# An antibody Fv against the Uup C-terminal domain

The target is an ABC transporter Uup C-terminal domain-containing protein from Anaerolineae, possibly a single domain of it: MADKSSDSYDKVRLYRELVLKYEEIDAEIDALIMAVSGAPDKLSSTERDRYRELARRRDELQNEMRWLEQQLMGEDDPDKTE

The starting binder is an antibody Fv: VH: QVQLQESGPGLVAPSQSLSITCTVSGFSLTDHDVNWVRQPPGKGLEWLGMIGYDGSTNYNSALKSRLSISKDNSKSQVFLKMNSLHTDDTARYYCARERLKHYNYWGQGTTLTVSS VL: DIVLTQSPASLSASVGETVTITCRASGNIILALAWYQQKQGKSPQLLVYSADFLADGVPSRFSGSGSGTQYSLKINSLQPEDFGSYYCQHGLNDIFTFGGGTKLEIK

This is the structural model for those sequences.
């Protein structure tokens, strides 16, 4: 088995990377929805396809982040090694 | 262009009930969670509760028996109801849009005064 | 429930100084910590999310750090517009708590 401390460090690093990707995708969704005053049903067919793709990617990231949160809650805090 | 705006009664007598409406624009309530936060005069921020994009709710445990949060996605409105008001409930009430466990947009708040 | 303890409760500093505000959590909050600035009469504004990511439009003199139960907000080279109140906040498991606040005043 890999060292638990090394594994936790890698998971924290991945989590932080996912936060940035999530924020980028959510910012793109915000821009798209703001153009139609917050009403997704007013999106064109092309815009709706883009919105659905972005929302799916956002959901995938959120699921991975939630999984990492659960793994990190089950492990010792890496900063406690003092 | 993301905006949240609270509206409420301003002044309410003790033991009555409060209803505050948060009207949102620039985003959909089916995409984002909304939280309620209050601030008594001269004091800090206190979380009241939240309603998720999916309609699920969580509440501050100390206030849970008196709080109810609901929403109408089609009207872009979130509702905060609080029963059995006390003078200690005097505060500025905010709604805020949540993203990844933080609030990136806040309403300007509405003041509630509970007084005889 | 996780309690956030902010320190100091009040801080006086001069323009140009560097200050650090701390937030201690009673349990591991897994980087789910945000910092807000509130100027008198205004709504809170997000400064930092997920412990150390700077919100859009926030000056680079602000920085967050920490993990586990210990978190800090650092403000380098204070400017007149930085005086006000600061709050930390966590949101783990869809339960949200604010720290008690830190009032930063001009010396």
């Amino acid at each position: 088995m890999a060292d638990k401390s090394s594994d936790s460090y890698d998971k924290v690093r991945l989590y932080r990377e996912l936060v940035l990707k999530y924020e980028e995708i959510d910012a793109e969704i915000d821009a798209l929805i703001m153009a139609v005053s917050g009403a997704p049903d007013k999106l064109s067919s092309t815009e709706r396809d883009r919105y659905r793709e972005l929302a799916r990617r956002r959901d995938e990231l959120q699921n991975e982040m939630r999984w990492l949160e659960q793994q990190l809650m089950g492990e010792d805090d890496p900063d406690k090694t003092e | 262009q993301v905006q949240l705006q609270e509206s409420g009664p301003g002044l309410v007598a003790p033991s009555q009930s409060l209803s505050i409406t948060c009207t949102v624009s620039g985003f959909s309530l089916t995409d984002h969670d909304v939280n309620w936060v209050r601030q008594p005069p001269g004091k800090g921020l206190e979380w009241l509760g939240m309603i998720g994009y999916d309609g699920s709710t969580n509440y501050n445990s100390a206030l849970k028996s008196r709080l109810s949060i609901s929403k109408d996605n089609s009207k872009s409105q979130v509702f905060l109801k609080m029963n059995s008001l006390h003078t200690d409930d005097t505060a500025r009430y905010y709604c805020a849009r949540e993203r990844l466990k933080h609030y990136n947009y806040w309403g300007q708040g509405t003041t509630l005064t509970v007084s005889s | 429930d996780i309690v956030l303890t902010q320190s100091p409760a009040s801080l006086s500093a001069s323009v140009g100084e560097t200050v650090t505000i701390t937030c201690r959590a009673s349990g591991n909050i897994i980087l789910a910590l945000a910092w807000y600035q509130q100027k008198q009469g205004k709504s809170p504004q997000l400064l930092v999310y997920s412990a150390d990511f700077l919100a859009d439009g926030v000056p680079s003199r602000f920085s967050g750090s920490g993990s586990g139960t210990q978190y800090s907000l650092k403000i380098n080279s204070l400017q007149p517009e930085d005086f006000g109140s600061y709050y930390c906040q966590h949101g783990l498991n869809d339960i949200f708590t604010f720290g008690g606040g830190t009032k930063l005043e001009i010396k």

The site is mostly helical. In the starting complex, the heavy chain meets the target's acidic Glu23, Asp26 and Asp30 and a patch around Tyr22 and Met65, while the light chain covers target Arg16, Val19, Leu20, Leu72 and Met73. Binder residues are called heavy or light and numbered sequentially along each chain.

All structures and binding effects here are computed, and only experiments could confirm them. Each round tests a substitution against the reference, the best design so far.

## The heavy chain near target Tyr22

What happens when heavy Leu100His is made in CDR-H3 of the starting design?

The design is predicted to bind better and becomes the reference. Leucine packs against target Val19, Tyr22 and Met65. Histidine keeps Tyr22 and Met65, gives up Val19 and forms a hydrogen bond with target Tyr15. Nearby, heavy Arg97 gains a salt bridge to target Asp26 and heavy Arg99 settles against Tyr22, though heavy Ser28 leaves target Pro40. A flat ring may suit this tyrosine-lined patch better than a branched chain.

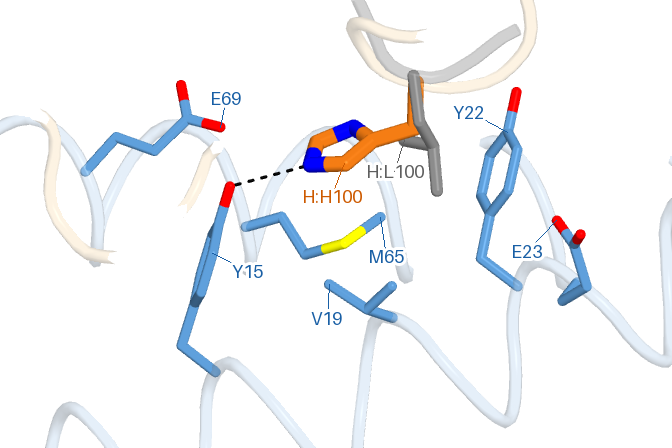
Heavy Leu100His, with the old side chain in gray, the new one in orange, and target residues including Tyr15, Tyr22 and Met65 in blue. Dashes in these pictures mark polar contacts in a single prediction; only those that persist from model to model count as bonds in the text.

With His100 in place, how does heavy Tyr53Arg in CDR-H2 fare?

By the model, this design is more likely to bind, so Arg53 is carried forward. The tyrosine has no stable contact with the target, whereas arginine forms a salt bridge with target Asp59 and hydrogen bonds with Tyr22 and Gln62. These apparently outweigh its closeness to the like-charged target Arg58. Heavy Ser28 also returns to target Pro40 and heavy Asp31 adds a backbone hydrogen bond with Arg58, while light Asn93 loses target Met73.

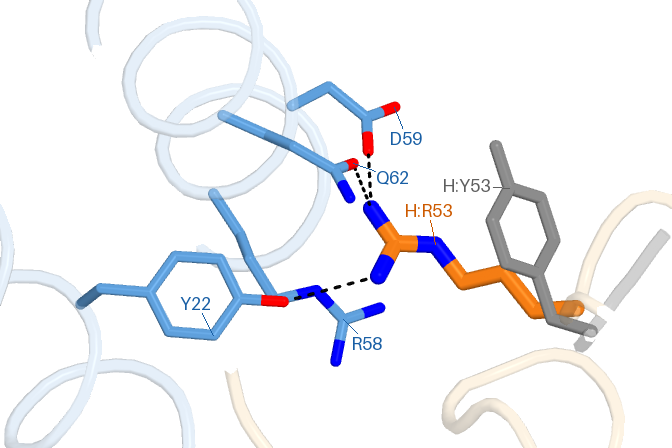
Heavy Tyr53Arg with target Tyr22, Arg58, Asp59 and Gln62.

## Around the target's first helix

What does light Phe53Asp do in CDR-L2?

Predicted binding is worse, and the phenylalanine stays. Its ring lies against target Arg16, Val19 and Leu20, but aspartate only grazes Leu20 and makes no salt bridge with Arg16. A short, charged side chain is probably a poor cover for this largely nonpolar surface.

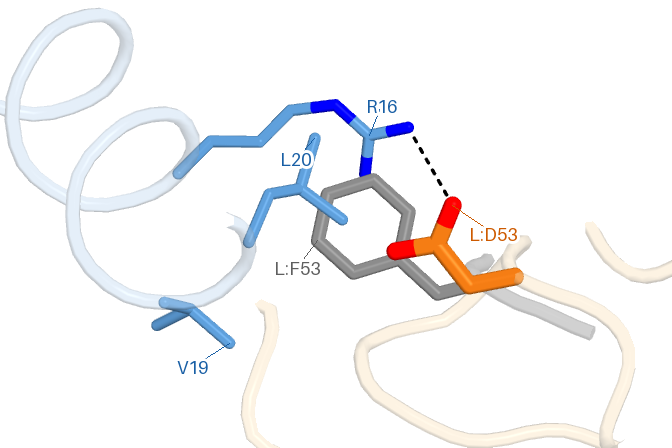
Light Phe53Asp with target Arg16, Val19 and Leu20.

How does the model respond to heavy His32Tyr in CDR-H1?

It rates the design less likely to bind, so His32 remains. Histidine rests on target Asp26 and hydrogen-bonds to it. Tyrosine keeps that bond, loses the packing, and instead packs against and hydrogen-bonds to target Arg58. Contacts also appear elsewhere, including a salt bridge from heavy Lys101 to target Glu69. These changes do not readily explain the decline, though the larger ring may fit less comfortably beside Asp26.

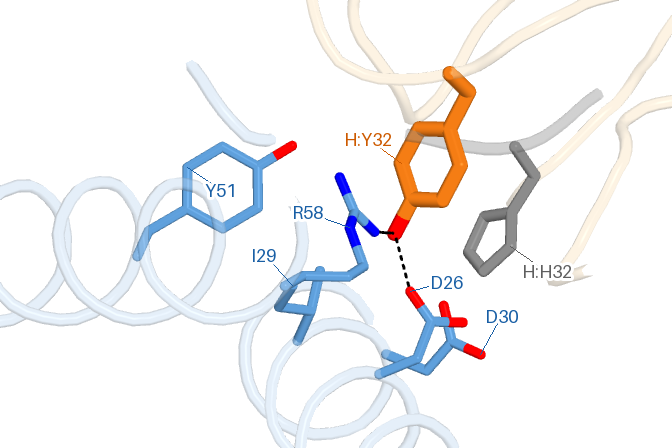
Heavy His32Tyr with target residues including Asp26, Asp30 and Arg58.

## CDR-L3 and CDR-H3

What follows from light Asp94Met in CDR-L3?

Predicted binding is about the same, and the reference stands. Aspartate only brushes target Arg66, and methionine finds no lasting partner, so there seems to be little to lose here. The salt bridge from heavy Lys101 to target Glu69 appears again, without evident benefit.

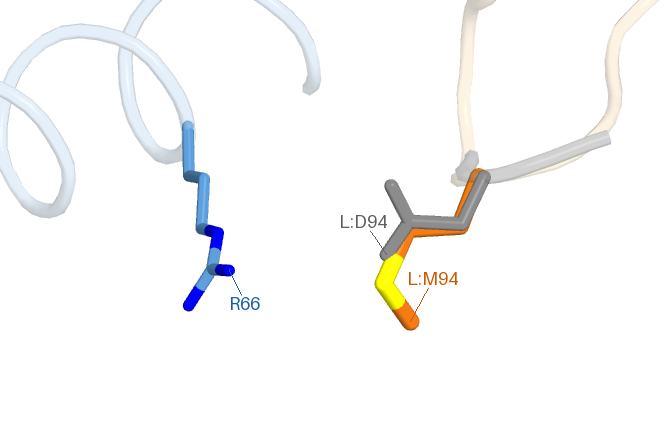
Light Asp94Met with target Arg66.

What is the effect of heavy Arg99Lys in CDR-H3?

The lysine variant is predicted to bind worse and is set aside. Arginine forms salt bridges with target Glu23, Asp26 and Asp30 and also packs on Tyr22. Lysine holds Glu23 and Asp26 but loses Asp30 and Tyr22. The charge is unchanged, so the likely cause is shape: arginine's broad guanidinium group can span acids on successive helical turns more readily than lysine's compact amine.

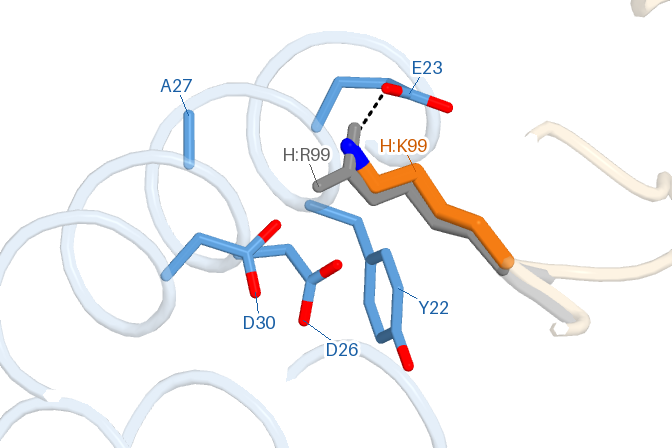
Heavy Arg99Lys with target Tyr22, Glu23, Asp26, Ala27 and Asp30.

Back at heavy position 100, what does His100Phe bring?

The model sees no real difference, and histidine is retained. Phenylalanine cannot make the hydrogen bond to target Tyr15, but it packs against Tyr15, Tyr22, Gln62, Met65 and Arg66, and heavy Lys101 again pairs with target Glu69. Broader packing may make up for the lost bond. Taken with the leucine result, this suggests that a ring matters more here than that particular hydrogen bond.

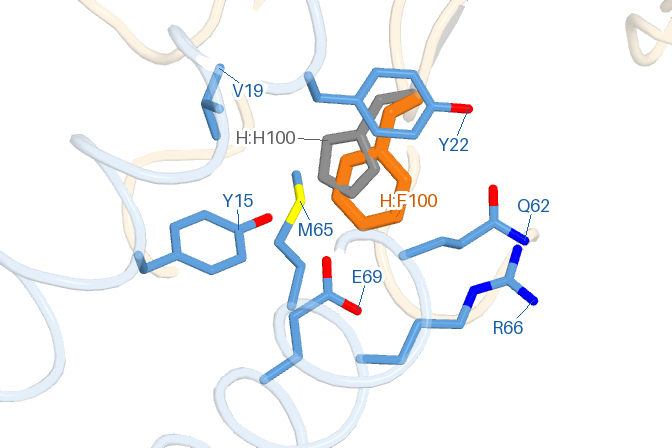
Heavy His100Phe with target residues including Tyr15, Tyr22, Met65 and Arg66.

## The light chain's CDR-L2 and CDR-L1

How does light Phe53Leu compare with the reference?

It is about as likely to bind, by the model, and Phe53 stays. Leucine packs on target Leu20 but lets go of Arg16 and Val19, and light Tyr49 also loses Val19. Since leucine is tolerated where aspartate is not, this position seems to need nonpolar cover for Leu20, with the aromatic ring optional.

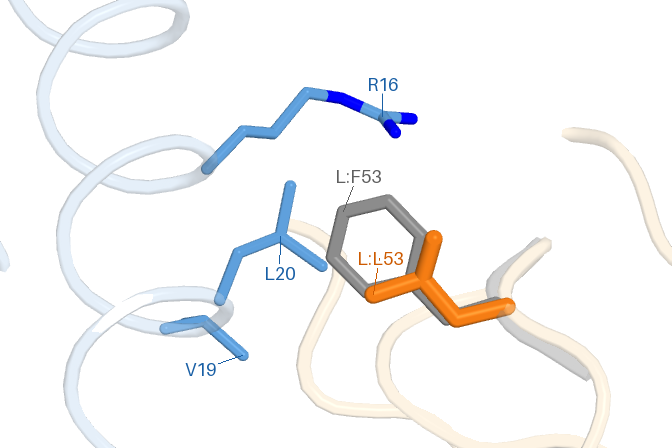
Light Phe53Leu with target Arg16, Val19 and Leu20.

What comes of light Asn28Arg in CDR-L1?

The prediction hardly moves, so the substitution is not kept. Asparagine lies against target Asp76, while arginine hydrogen-bonds to the backbone of target Leu72 and forms no salt bridge with Asp76. Trading one contact for another at the end of the helix appears to be an even exchange.

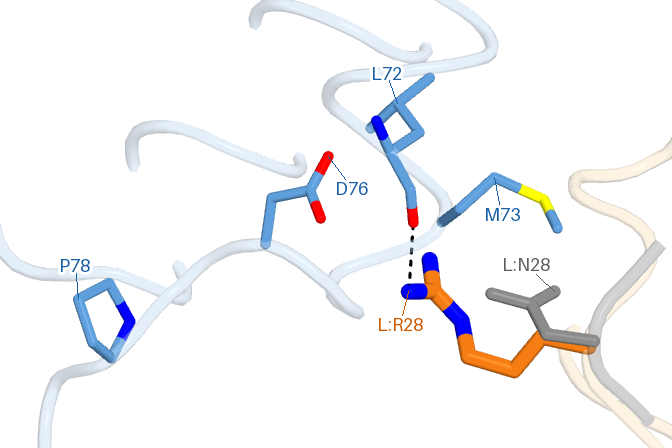
Light Asn28Arg with target Leu72, Met73, Asp76 and Pro78.

## Target Asp30 and Arg16

What happens with heavy Arg97His, at the base of CDR-H3?

This design is less likely to bind, by the model, and Arg97 is kept. Arginine makes a salt bridge with target Asp30, which the shorter, mostly uncharged histidine scarcely reaches. Heavy Asp31, His32 and Arg53 gain packing on target Ile29, Asp30 and Arg58 respectively, and heavy Ser28 loses target Pro40. The added packing apparently cannot replace the ion pair. As with Arg99Lys, a lost salt bridge to Asp30 accompanies a poorer prediction.

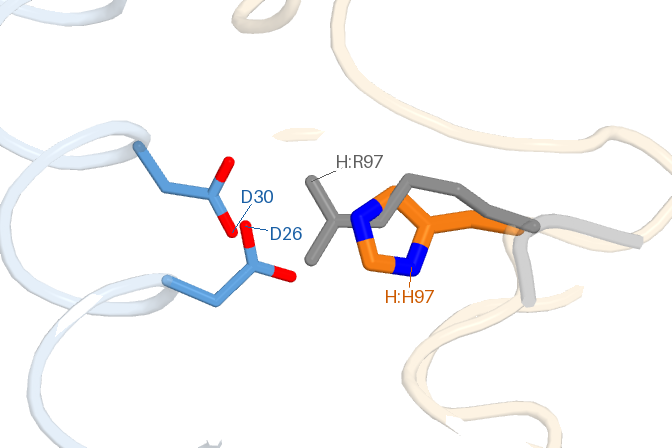
Heavy Arg97His with target Asp26 and Asp30.

Where does light Leu31Phe in CDR-L1 leave the design?

Predicted binding stays level, and the reference keeps its leucine. Both side chains pack on target Arg16, and phenylalanine also extends to target Val12. There is room for the ring, but the extra contact at the rim of the site seems to add little.

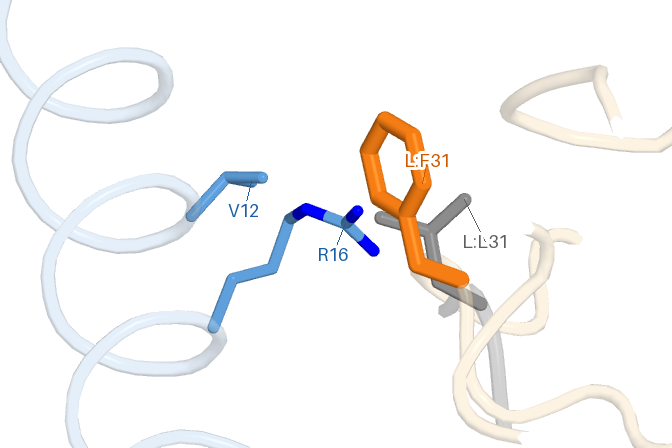
Light Leu31Phe with target Val12 and Arg16.

## Target Arg66, Glu23 and Glu69

What does light Asp94Glu do?

The design is predicted to bind about as well as before, and Asp94 remains. Glutamate's extra methylene turns a glancing contact with target Arg66 into a salt bridge. Such a pair may be worth little if it is exposed, because water competes for both charges.

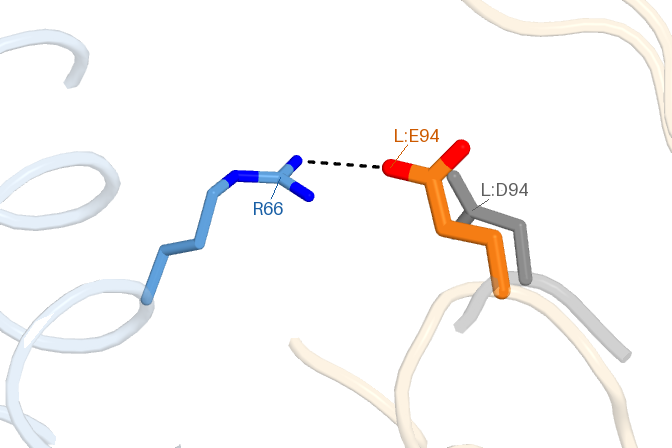
Light Asp94Glu with target Arg66.

How does light Tyr49Arg, in the framework next to CDR-L2, turn out?

The model predicts better binding, and this design becomes the reference. Tyrosine packs on target Val19 and Glu23. Arginine gives up Val19 but stays against Glu23 and forms a salt bridge with it.

Heavy Arg99 meanwhile loses its own salt bridge to Glu23 and its packing on target Tyr22, while still pairing with Asp26 and Asp30. Light Phe53 loses Val19, and heavy Arg53 gains packing on target Arg58. The benefit plausibly comes from giving Glu23 a partner of its own and bringing more positive charge to this acidic stretch.

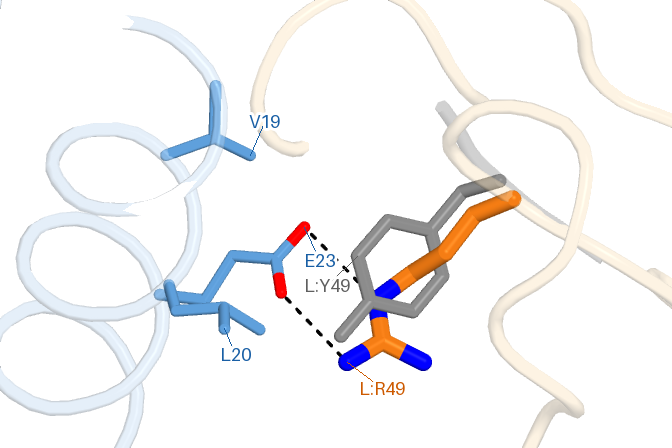
Light Tyr49Arg with target Val19, Leu20 and Glu23.

On this new reference, what is the result of light Asp94Tyr?

There is no clear change in predicted binding, so aspartate stays. Tyrosine hydrogen-bonds to target Arg66, which aspartate only skims. Methionine, glutamate and tyrosine all perform like the original residue, suggesting that this position contributes little whether or not it engages Arg66.

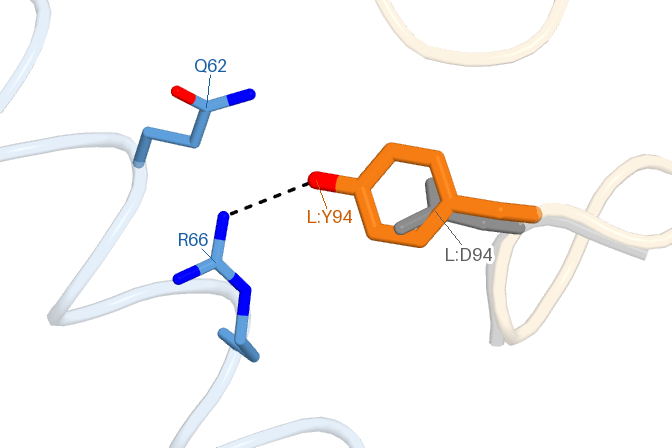
Light Asp94Tyr with target Gln62 and Arg66.

What about heavy Lys101Ala in CDR-H3?

By the model, the chance of binding is essentially unchanged, and the lysine is retained. It makes only a marginal contact with target Glu69, and alanine has no persistent contact at all. This fits the earlier rounds in which a Lys101 salt bridge to Glu69 appears without any predicted improvement.

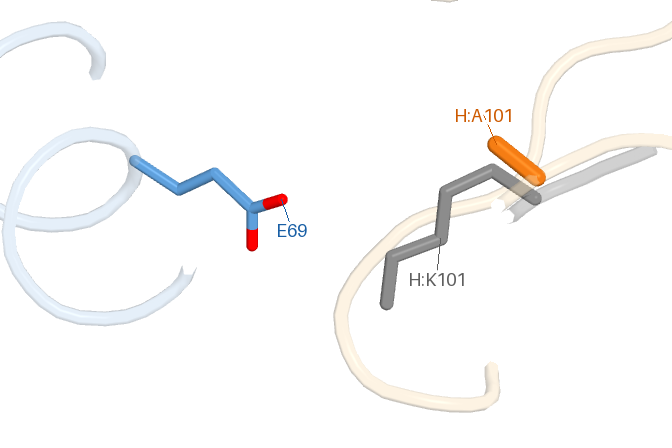
Heavy Lys101Ala with target Glu69.

## The whole interface

The best design carries heavy Leu100His, heavy Tyr53Arg and light Tyr49Arg. It is predicted to bind far better than the starting Fv, and its interface is modelled with confidence.

Its sequence is: VH: QVQLQESGPGLVAPSQSLSITCTVSGFSLTDHDVNWVRQPPGKGLEWLGMIGRDGSTNYNSALKSRLSISKDNSKSQVFLKMNSLHTDDTARYYCARERHKHYNYWGQGTTLTVSS VL: DIVLTQSPASLSASVGETVTITCRASGNIILALAWYQQKQGKSPQLLVRSADFLADGVPSRFSGSGSGTQYSLKINSLQPEDFGSYYCQHGLNDIFTFGGGTKLEIK

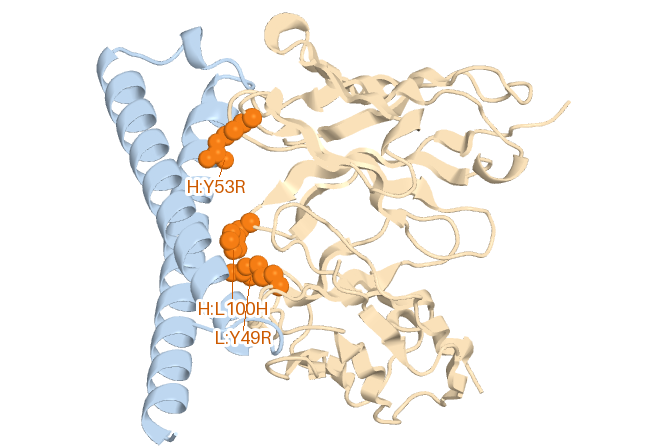
The whole final complex, with the target in pale blue, the binder in pale orange and the side chains that differ from the start as orange spheres.

## What this target wants from a binder

The predictions favor arginine opposite the target's acids: heavy Arg97 at Asp30, heavy Arg99 at Asp26 and Asp30, light Arg49 at Glu23, and heavy Arg53 at Asp59. They also favor a ring, histidine or phenylalanine, at heavy 100 among target Tyr15, Tyr22 and Met65, and a nonpolar side chain, phenylalanine or leucine, at light 53 over target Leu20.

The model argues against giving up salt bridges to target Asp30, even through a swap as conservative as arginine to lysine. It also disfavors aspartate at light 53 and tyrosine in place of heavy His32. The substitutions tried at light 28, 31 and 94 and heavy 101 make little predicted difference, so a new contact at the edge of the site is not enough reason to expect tighter binding.